Nanobody substitutions against a Halogeometricum DUF7344 domain-containing protein

Target sequence: MAKIRPRLDLDDVCSALRSERRRRTVRLLANRSGATTRAELARTLAEEDPEGATSEAVELSLYHVHLPKLVDLNAVRHDADAGTVAITETGRRIHQYLDEADRTGCE

Starting nanobody, numbered sequentially rather than by an antibody scheme: QVQLQESGGGLVQPGGSLRLSCAASGRTSSDYYMSWFRQAPGKEREFVAVASGRPRVTFYADSVQGRFTVSRDDAKNTVYLQMNSLKPEDTAVYYCAIIPVGNSNFPPAYWGQGTQVTVSA

A model of the two together, with the target as the first chain:
Amino acid sequence: MAKIRPRLDLDDVCSALRSERRRRTVRLLANRSGATTRAELARTLAEEDPEGATSEAVELSLYHVHLPKLVDLNAVRHDADAGTVAITETGRRIHQYLDEADRTGCE
Amino acid sequence: QVQLQESGGGLVQPGGSLRLSCAASGRTSSDYYMSWFRQAPGKEREFVAVASGRPRVTFYADSVQGRFTVSRDDAKNTVYLQMNSLKPEDTAVYYCAIIPVGNSNFPPAYWGQGTQVTVSA
């Protein structure tokens, strides 16, 4: 049985990427060669957060809001119990769209 | 230990507004994360909003972004949730929750008893 790759639905991608935190998450994960921890991802996001969010608050938002959205797209794999996150091949393709798509042009 | 008491729930028509309050007592400070969760009948409890201490930062679930506003009054140790443009889908028991700073606690450590919000025509 041949593997069937899910079709990338641009409307779903644009909806998920309206969040700056989700866009930054995809970019950070795409620049890595392997998995990272949710805690390390949150720490990195918090360092550049314009509102000064703590890494704990960022990790809370990743757990409840952002990672579930990205998992639904098959953009990342998230092992909630182990606290690990990795980008998928689909996520790397979405990353390529981030540099080409206008944030408002996806609406 | 921290005790939480929610108030402000009720019945409202679609498009209406409600303001929830949650007062914290015990050893609390501006360095707690104060948050709101909700649970609709037959569904899992879901995150709604959080207000950090200092610096003050807020995060919202996508489903409420732009309609709900979380705020804190540190002098009263109270967090508020202003809910505007309410929809039937917002019907749930709303819980206040506290996450102590300095610990990686994804489940909040302290929960209120909940206050019912019902949005119906």

All structures here are computed, and every effect on binding is a prediction drawn from them, not a measurement.

1. G102V replaces a glycine in the binder's CDR3 whose backbone hydrogen bonds to Glu56 on a target helix. With valine there, the nanobody will likely bind far worse than the parent (the best design so far, here the starting one). No reliable pose emerges. A branched side chain may crowd the loop or restrict the backbone shape that reaches Glu56.

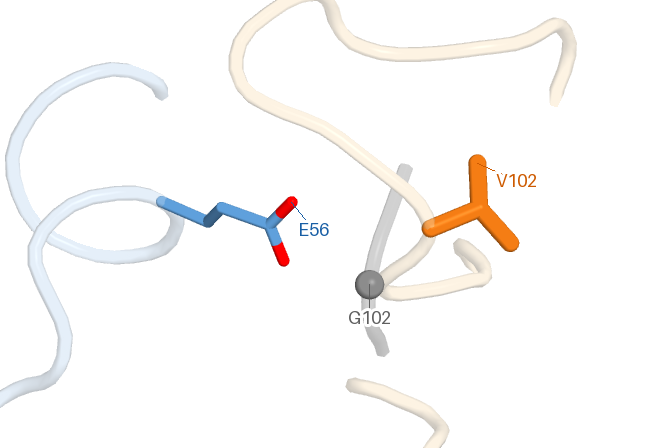
G102V overlaid on the parent's pose near target Glu56, with the old side chain gray, the new one orange and target residues blue. Only one of the repeated predictions is pictured each time, with dashes for its possible hydrogen bonds; the discussion ignores those that don't recur across predictions.

2. Y33D changes the binder's CDR1 tyrosine, which hydrogen bonds to target Glu56 and rests against both Glu56 and Ala57. The variant is expected to fall far short of the parent. Its placement is uncertain, but aspartate gives up the ring and would bring a negative charge toward a glutamate, either of which could hurt.

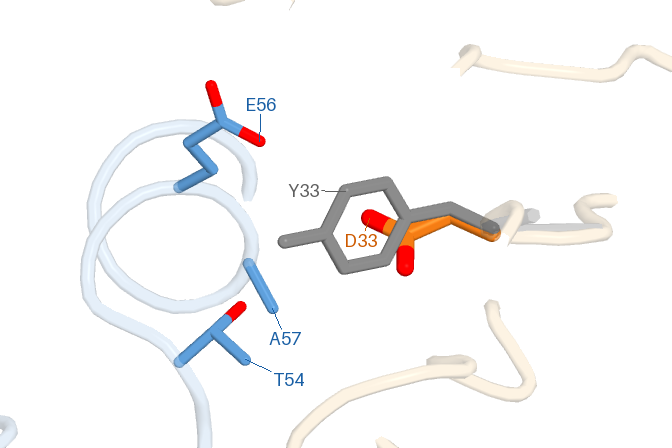
Y33D overlaid on the parent's pose, with target Thr54, Glu56 and Ala57.

3. F106Y adds a hydroxyl to a CDR3 ring that lies against target Arg38, Glu59, Leu60 and Tyr63. Predicted binding is far weaker than the parent's, and the model cannot settle on a complex. Perhaps the site has no room for the hydroxyl, or buries it without a good partner.

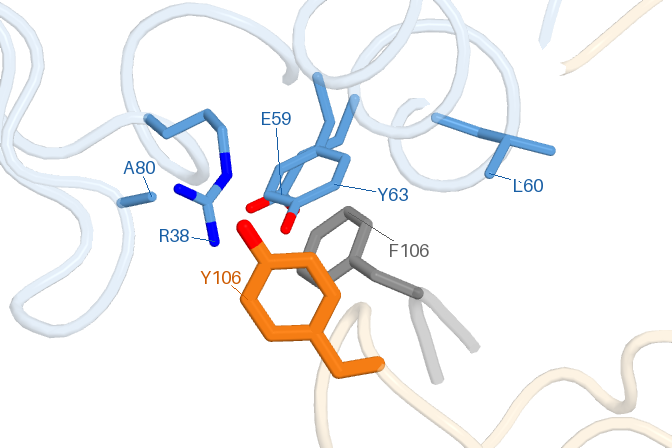
F106Y overlaid on the parent's pose, among target Arg38, Glu59, Leu60, Tyr63 and Ala80.

4. G102S puts a small polar residue in place of the CDR3 glycine whose backbone bonds to target Glu56. Once it is made, the modelled interaction is severely undermined, with no trustworthy pose. Since serine fares as poorly as valine, the loop may need glycine's conformational freedom or its lack of a side chain.

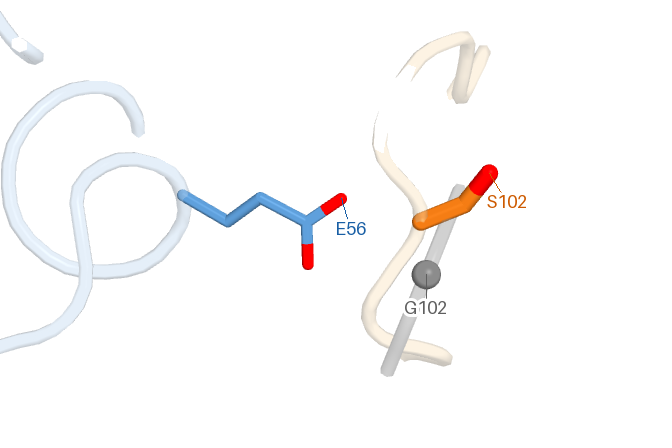
G102S overlaid on the parent's pose, beside target Glu56.

5. F59W enlarges a CDR2 aromatic that sits on Ala57 and Ser61 of the target. With tryptophan in place, the binder is predicted to underperform the parent. The docking is too uncertain to read contacts from, though the wider indole may fit poorly against this stretch of helix.

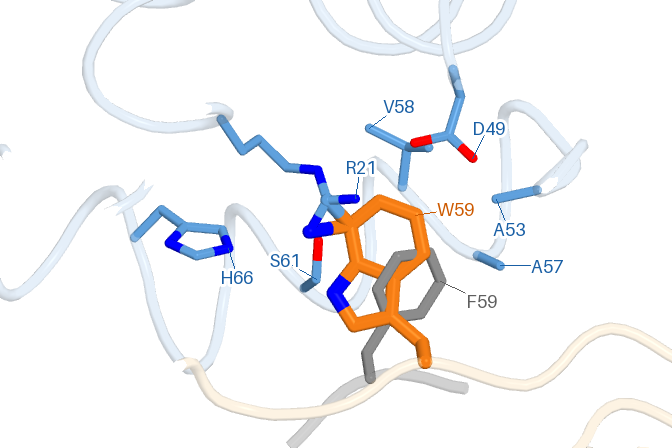
F59W with target Arg21, Ala53, Ala57, Ser61 and nearby residues.

6. Y33N swaps the CDR1 ring that contacts target Glu56 and Ala57 for a short, neutral amide. This version will likely bind much worse than the parent, and it finds no dependable pose. Charge repulsion cannot explain this result, so the reach and packing surface of tyrosine probably matter.

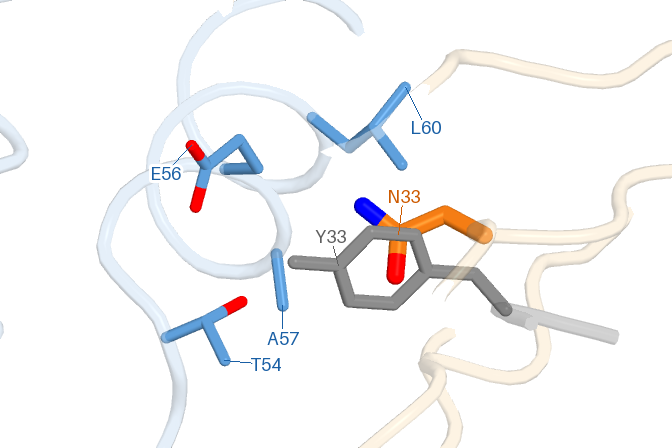
Y33N with target Thr54, Glu56, Ala57 and Leu60.

7. F106W puts a larger ring where the binder's phenylalanine meets target Arg38, Glu59, Leu60 and Tyr63. The variant is expected to bind far less well than the parent. No convincing complex forms in the model. Together with the tyrosine result, this suggests that the site resists anything bigger than phenylalanine.

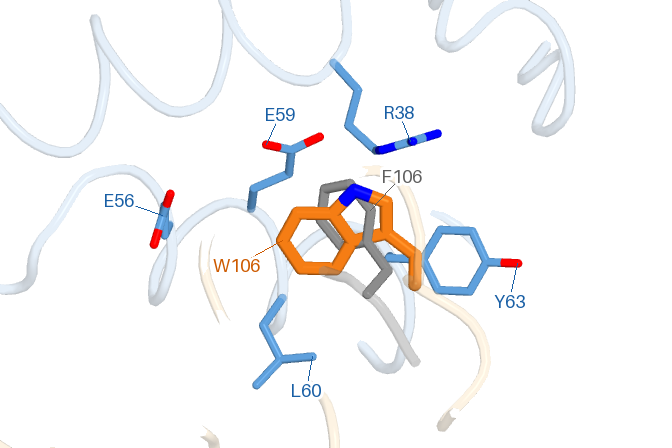
F106W among target Arg38, Glu56, Glu59, Leu60 and Tyr63.

8. F59L trades the CDR2 ring lying on target Ala57 and Ser61 for an aliphatic side chain. The computed association is much weaker than in the parent, and the pose is unresolved. Hydrophobicity alone seems insufficient, perhaps because a flat ring covers these small residues better than a branched chain does.

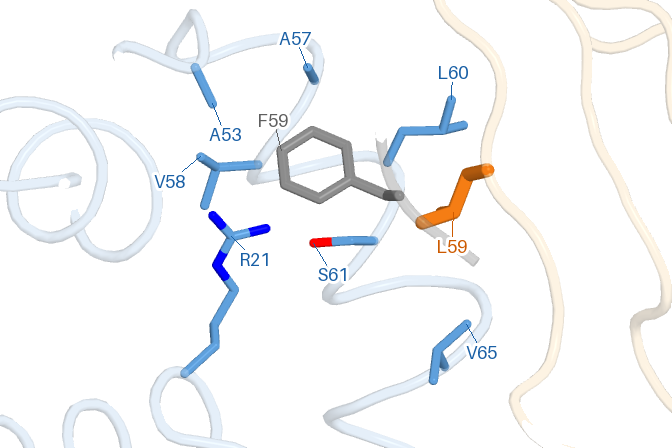
F59L with target Arg21, Ala57, Leu60, Ser61 and their neighbours.

9. V101P alters a CDR3 valine that only grazes target Glu56. The predicted interaction is preserved at about the parent's level. Proline likewise just brushes Glu56, so this peripheral side chain seems to contribute little. With no clear gain, the parent keeps its valine.

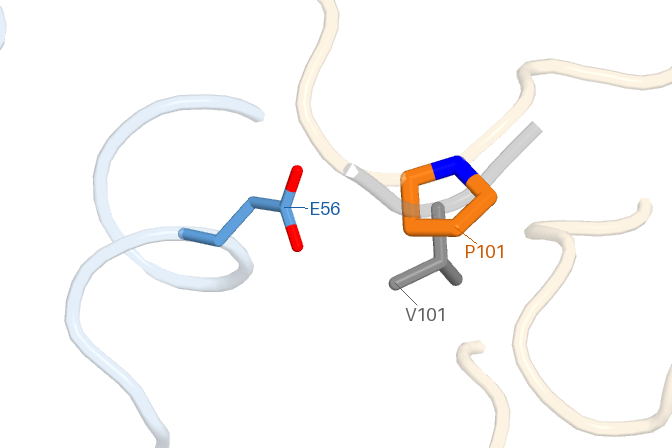
V101P near target Glu56, with the parent overlaid on the variant's pose.

10. Y33K brings a positive charge to the CDR1 position where tyrosine packs against and hydrogen bonds to target Glu56. The binder is predicted to underperform the parent by a wide margin, with no well-defined pose. Lysine could in principle pair with the glutamate, but a flexible chain apparently cannot stand in for the ring.

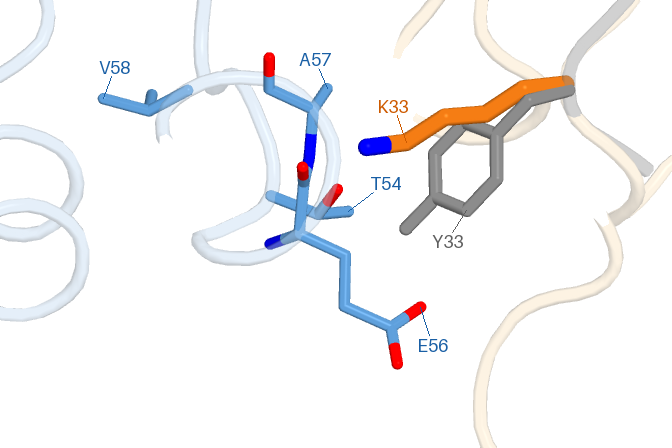
Y33K overlaid on the parent's pose, with target Thr54, Glu56, Ala57 and Val58.

11. P55Y replaces a CDR2 proline that makes only glancing contact with Gly52 in a target loop. With tyrosine, the nanobody will likely bind far worse, and its placement becomes unreliable. So faint a contact does not explain the loss; proline may instead be holding CDR2 in shape.

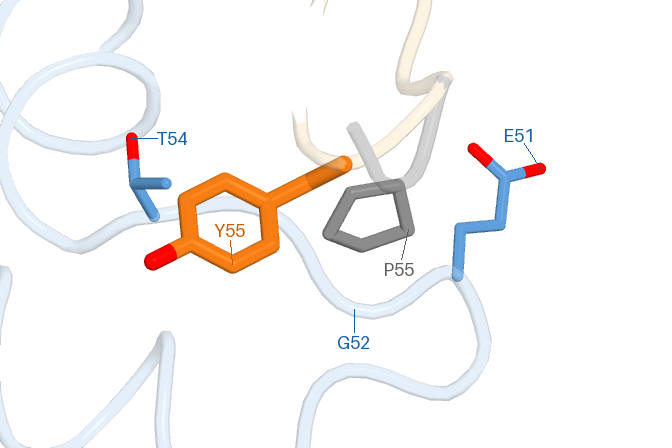
P55Y overlaid on the parent's pose, near target Glu51, Gly52 and Thr54.

12. V57Y lengthens a CDR2 side chain that touches Ala53 in the same target loop. The variant is expected to surpass the parent in binding. The binder's Tyr57 keeps the Ala53 contact, extends onto target Ala57 and hydrogen bonds to target Arg21. The small alanines probably leave room for a ring, whose hydroxyl reaches polar groups that valine cannot. V57Y is carried forward in the new parent.

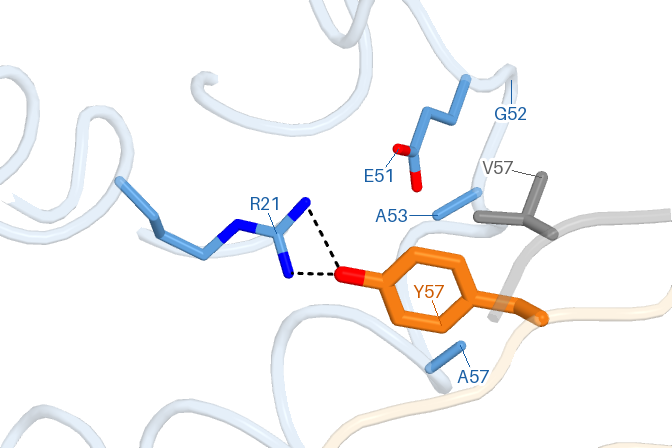
V57Y with target Arg21, Glu51, Gly52, Ala53 and Ala57.

13. F59Y adds a hydroxyl to the binder's Phe59, which in the V57Y parent rests on target Leu60, Ser61 and Val65. Modelled binding is far weaker than in that parent, so Phe59 stays. There is no credible pose to inspect, and the old contacts do not explain why so small a change costs so much in this background.

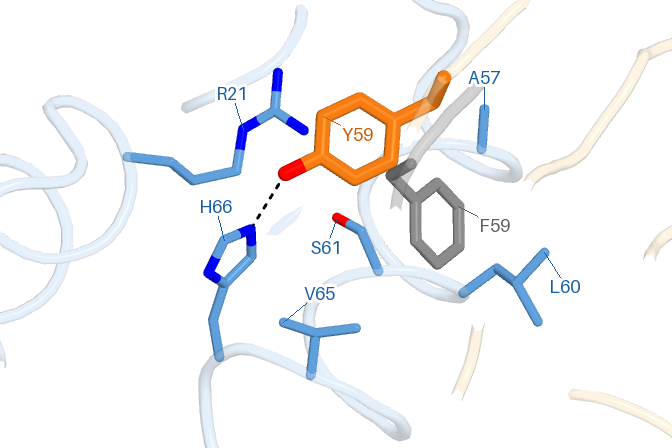
F59Y with target Arg21, Ala57, Leu60, Ser61, Val65 and His66.

14. F106W is now made in the V57Y parent, where the binder's Phe106 lies against target Glu56, Glu59, Leu60 and Tyr63 and its backbone hydrogen bonds to His64. The predicted interaction is badly undermined. Tryptophan keeps those packing partners and adds a hydrogen bond to Glu59, but the backbone bond to His64 disappears. The larger ring may be pushing the loop out of position.

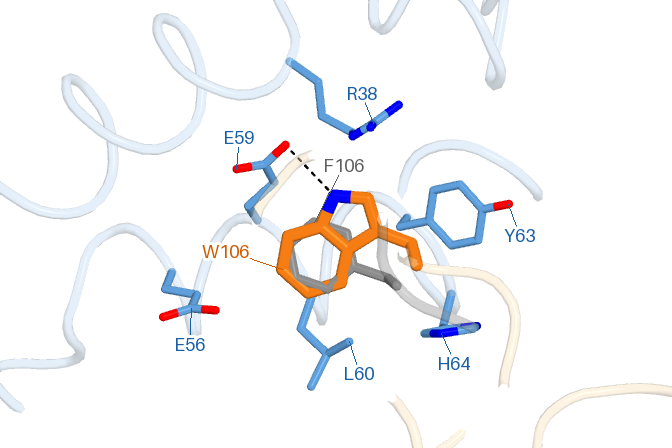
F106W among target Arg38, Glu56, Glu59, Leu60, Tyr63 and His64.

15. P107R changes a CDR3 proline that has no consistent contact with the target. With arginine in place, the binder is predicted to outperform the parent. Arg107 forms a salt bridge with Asp81 in a target loop. Its long, positive side chain plausibly adds an anchor where there was none, although removing proline could also relax CDR3. The parent now carries V57Y+P107R.

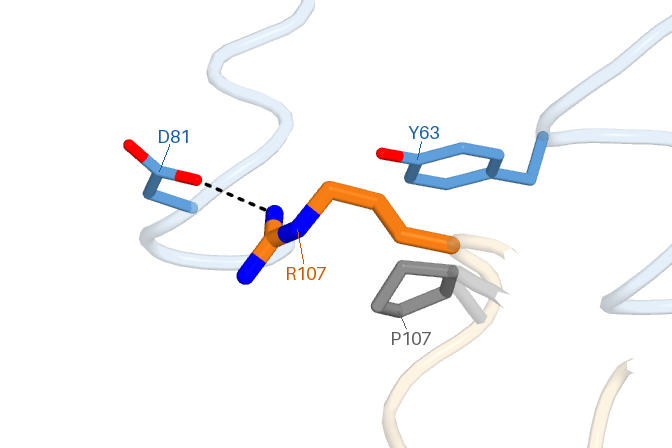
P107R with target Tyr63 and Asp81.

16. F106L shrinks the CDR3 residue that, in this parent, contacts target Arg38, Glu56, Glu59, Leu60 and Tyr63 and bonds to His64 through its backbone. The variant will likely bind about as well as the parent. Leucine loses the Glu56 contact but keeps the rest, including the backbone bond, while the binder's Arg107 settles against Tyr63. The site seems to need a hydrophobic group of suitable size, not necessarily an aromatic one. The parent keeps Phe106.

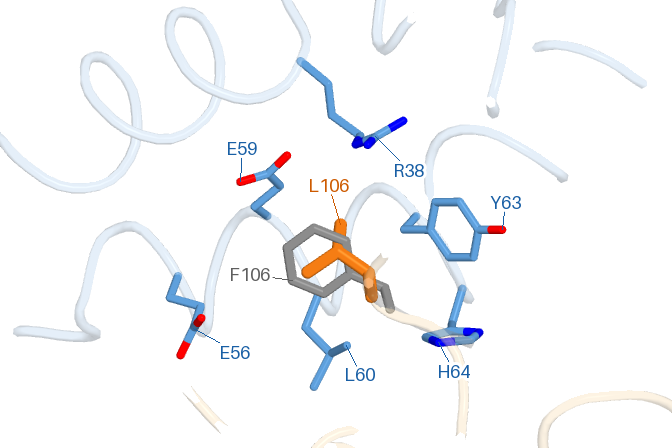
F106L among target Arg38, Glu56, Glu59, Leu60, Tyr63 and His64.

17. F59Y is made in the V57Y+P107R parent, where the binder's Phe59 sits on target Ala57 and Ser61. The variant is expected to bind better than the parent. Tyr59 keeps both contacts, adds Leu60 and hydrogen bonds to Arg21. Elsewhere, the binder's Tyr57 regains contact with target Ala57, and its Ile99 meets target His64. The only sequence difference from variant 13 is Arg107, which may steady a pose in which the hydroxyl can reach Arg21, though the contacts do not establish that link. The parent becomes V57Y+F59Y+P107R.

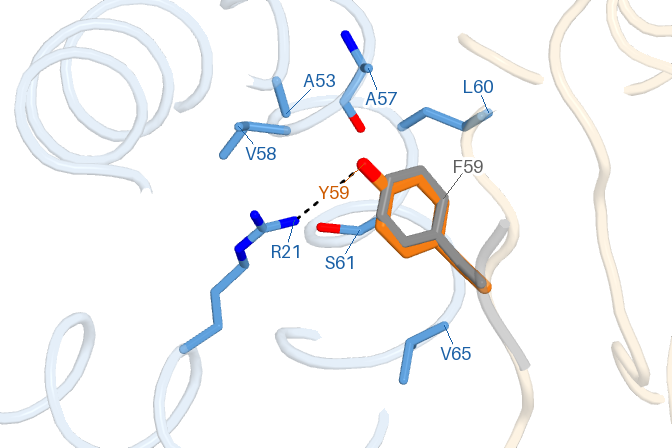
F59Y with target Arg21, Ala57, Leu60, Ser61 and surrounding residues.

18. V50Y enlarges a CDR2 valine that rests on target Leu60. The computed binding is weaker than the parent's. Tyr50 still touches Leu60 and gains a hydrogen bond to the backbone of target Ala57. However, the binder's Tyr59 shifts from target Ala57 and Leu60 toward Arg21, Val65 and His66, and its Ile99 loses target His64. The extra bulk seems to displace well-seated neighbours, so Val50 stays.

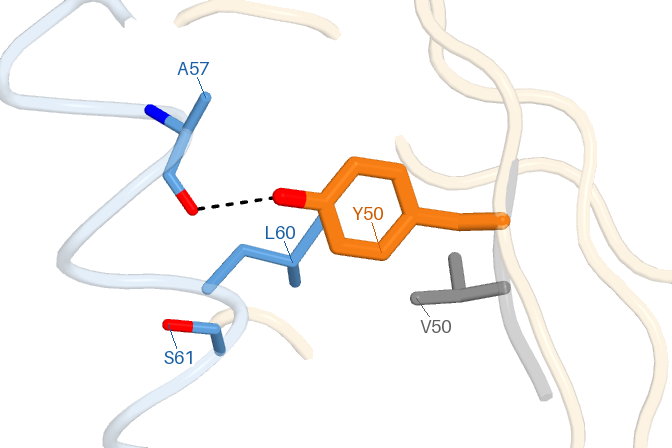
V50Y with target Ala57, Leu60 and Ser61.

19. Y33R replaces the CDR1 tyrosine, which now hydrogen bonds to target Glu56 and lies against Glu56 and Leu60. The modelled interaction is greatly undermined. Arg33 does form a salt bridge with Glu56, but the ring's packing is gone and CDR2 rearranges. The binder's Tyr57 leaves target Gly52 and Ala53 to bond with Glu56, and its Tyr59 loses target Ala57. As with lysine, a complementary charge apparently cannot make up for the ring.

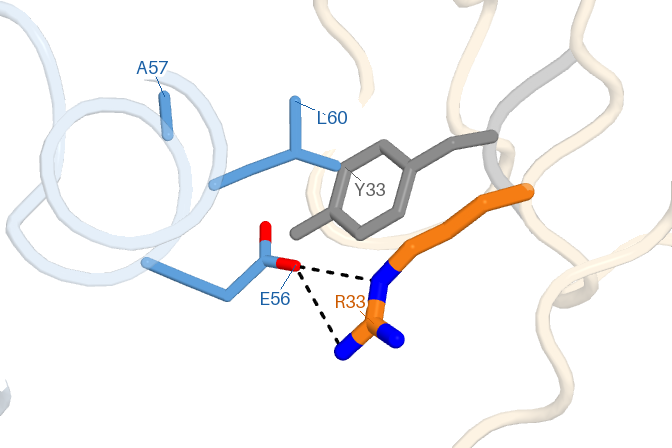
Y33R with target Glu56, Ala57 and Leu60.

The best design overall is variant 17, V57Y+F59Y+P107R. It has a confidently modelled interface and is predicted to bind far better than the starting nanobody.

Final sequence: QVQLQESGGGLVQPGGSLRLSCAASGRTSSDYYMSWFRQAPGKEREFVAVASGRPRYTYYADSVQGRFTVSRDDAKNTVYLQMNSLKPEDTAVYYCAIIPVGNSNFRPAYWGQGTQVTVSA

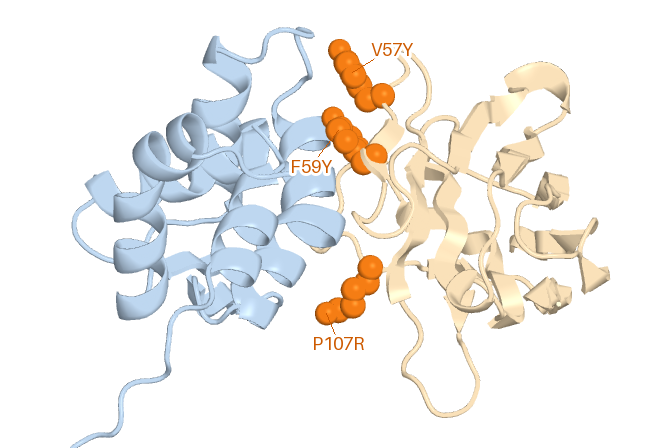
The whole final complex, with the target pale blue, the binder pale orange and the side chains that differ from the start shown as orange spheres.

The predictions favor a binder that covers the target's helical surface from Glu56 to Val65. At target Glu56, they favor Tyr33 for both packing and hydrogen bonding, together with Gly102 and its backbone bond. Around target Leu60, they favor a compact Val50 and a moderately sized hydrophobe at binder position 106, either phenylalanine or leucine, with its backbone bonded to target His64. The binder's Phe37, Phe47 and Ile99 also cover His64, and its Asp62 pairs with target Arg22, although these positions were not varied.

The predicted gains come from reaching further polar partners. The binder's Tyr57 covers target Ala53 and Ala57 and, in the final model, bonds to the Gly52 backbone. Arg107 pairs with target Asp81. Tyr59 reaches target Arg21, but is favored only in the background that already has Arg107.

The models argue against replacing the binder's Gly102, putting tyrosine at 50 or 55, using tyrosine or tryptophan at 106, using leucine or tryptophan at 59, or exchanging Tyr33 for a charged or short polar residue. A new hydrogen bond or salt bridge tends to be favored here only when the existing packing and backbone bonds survive.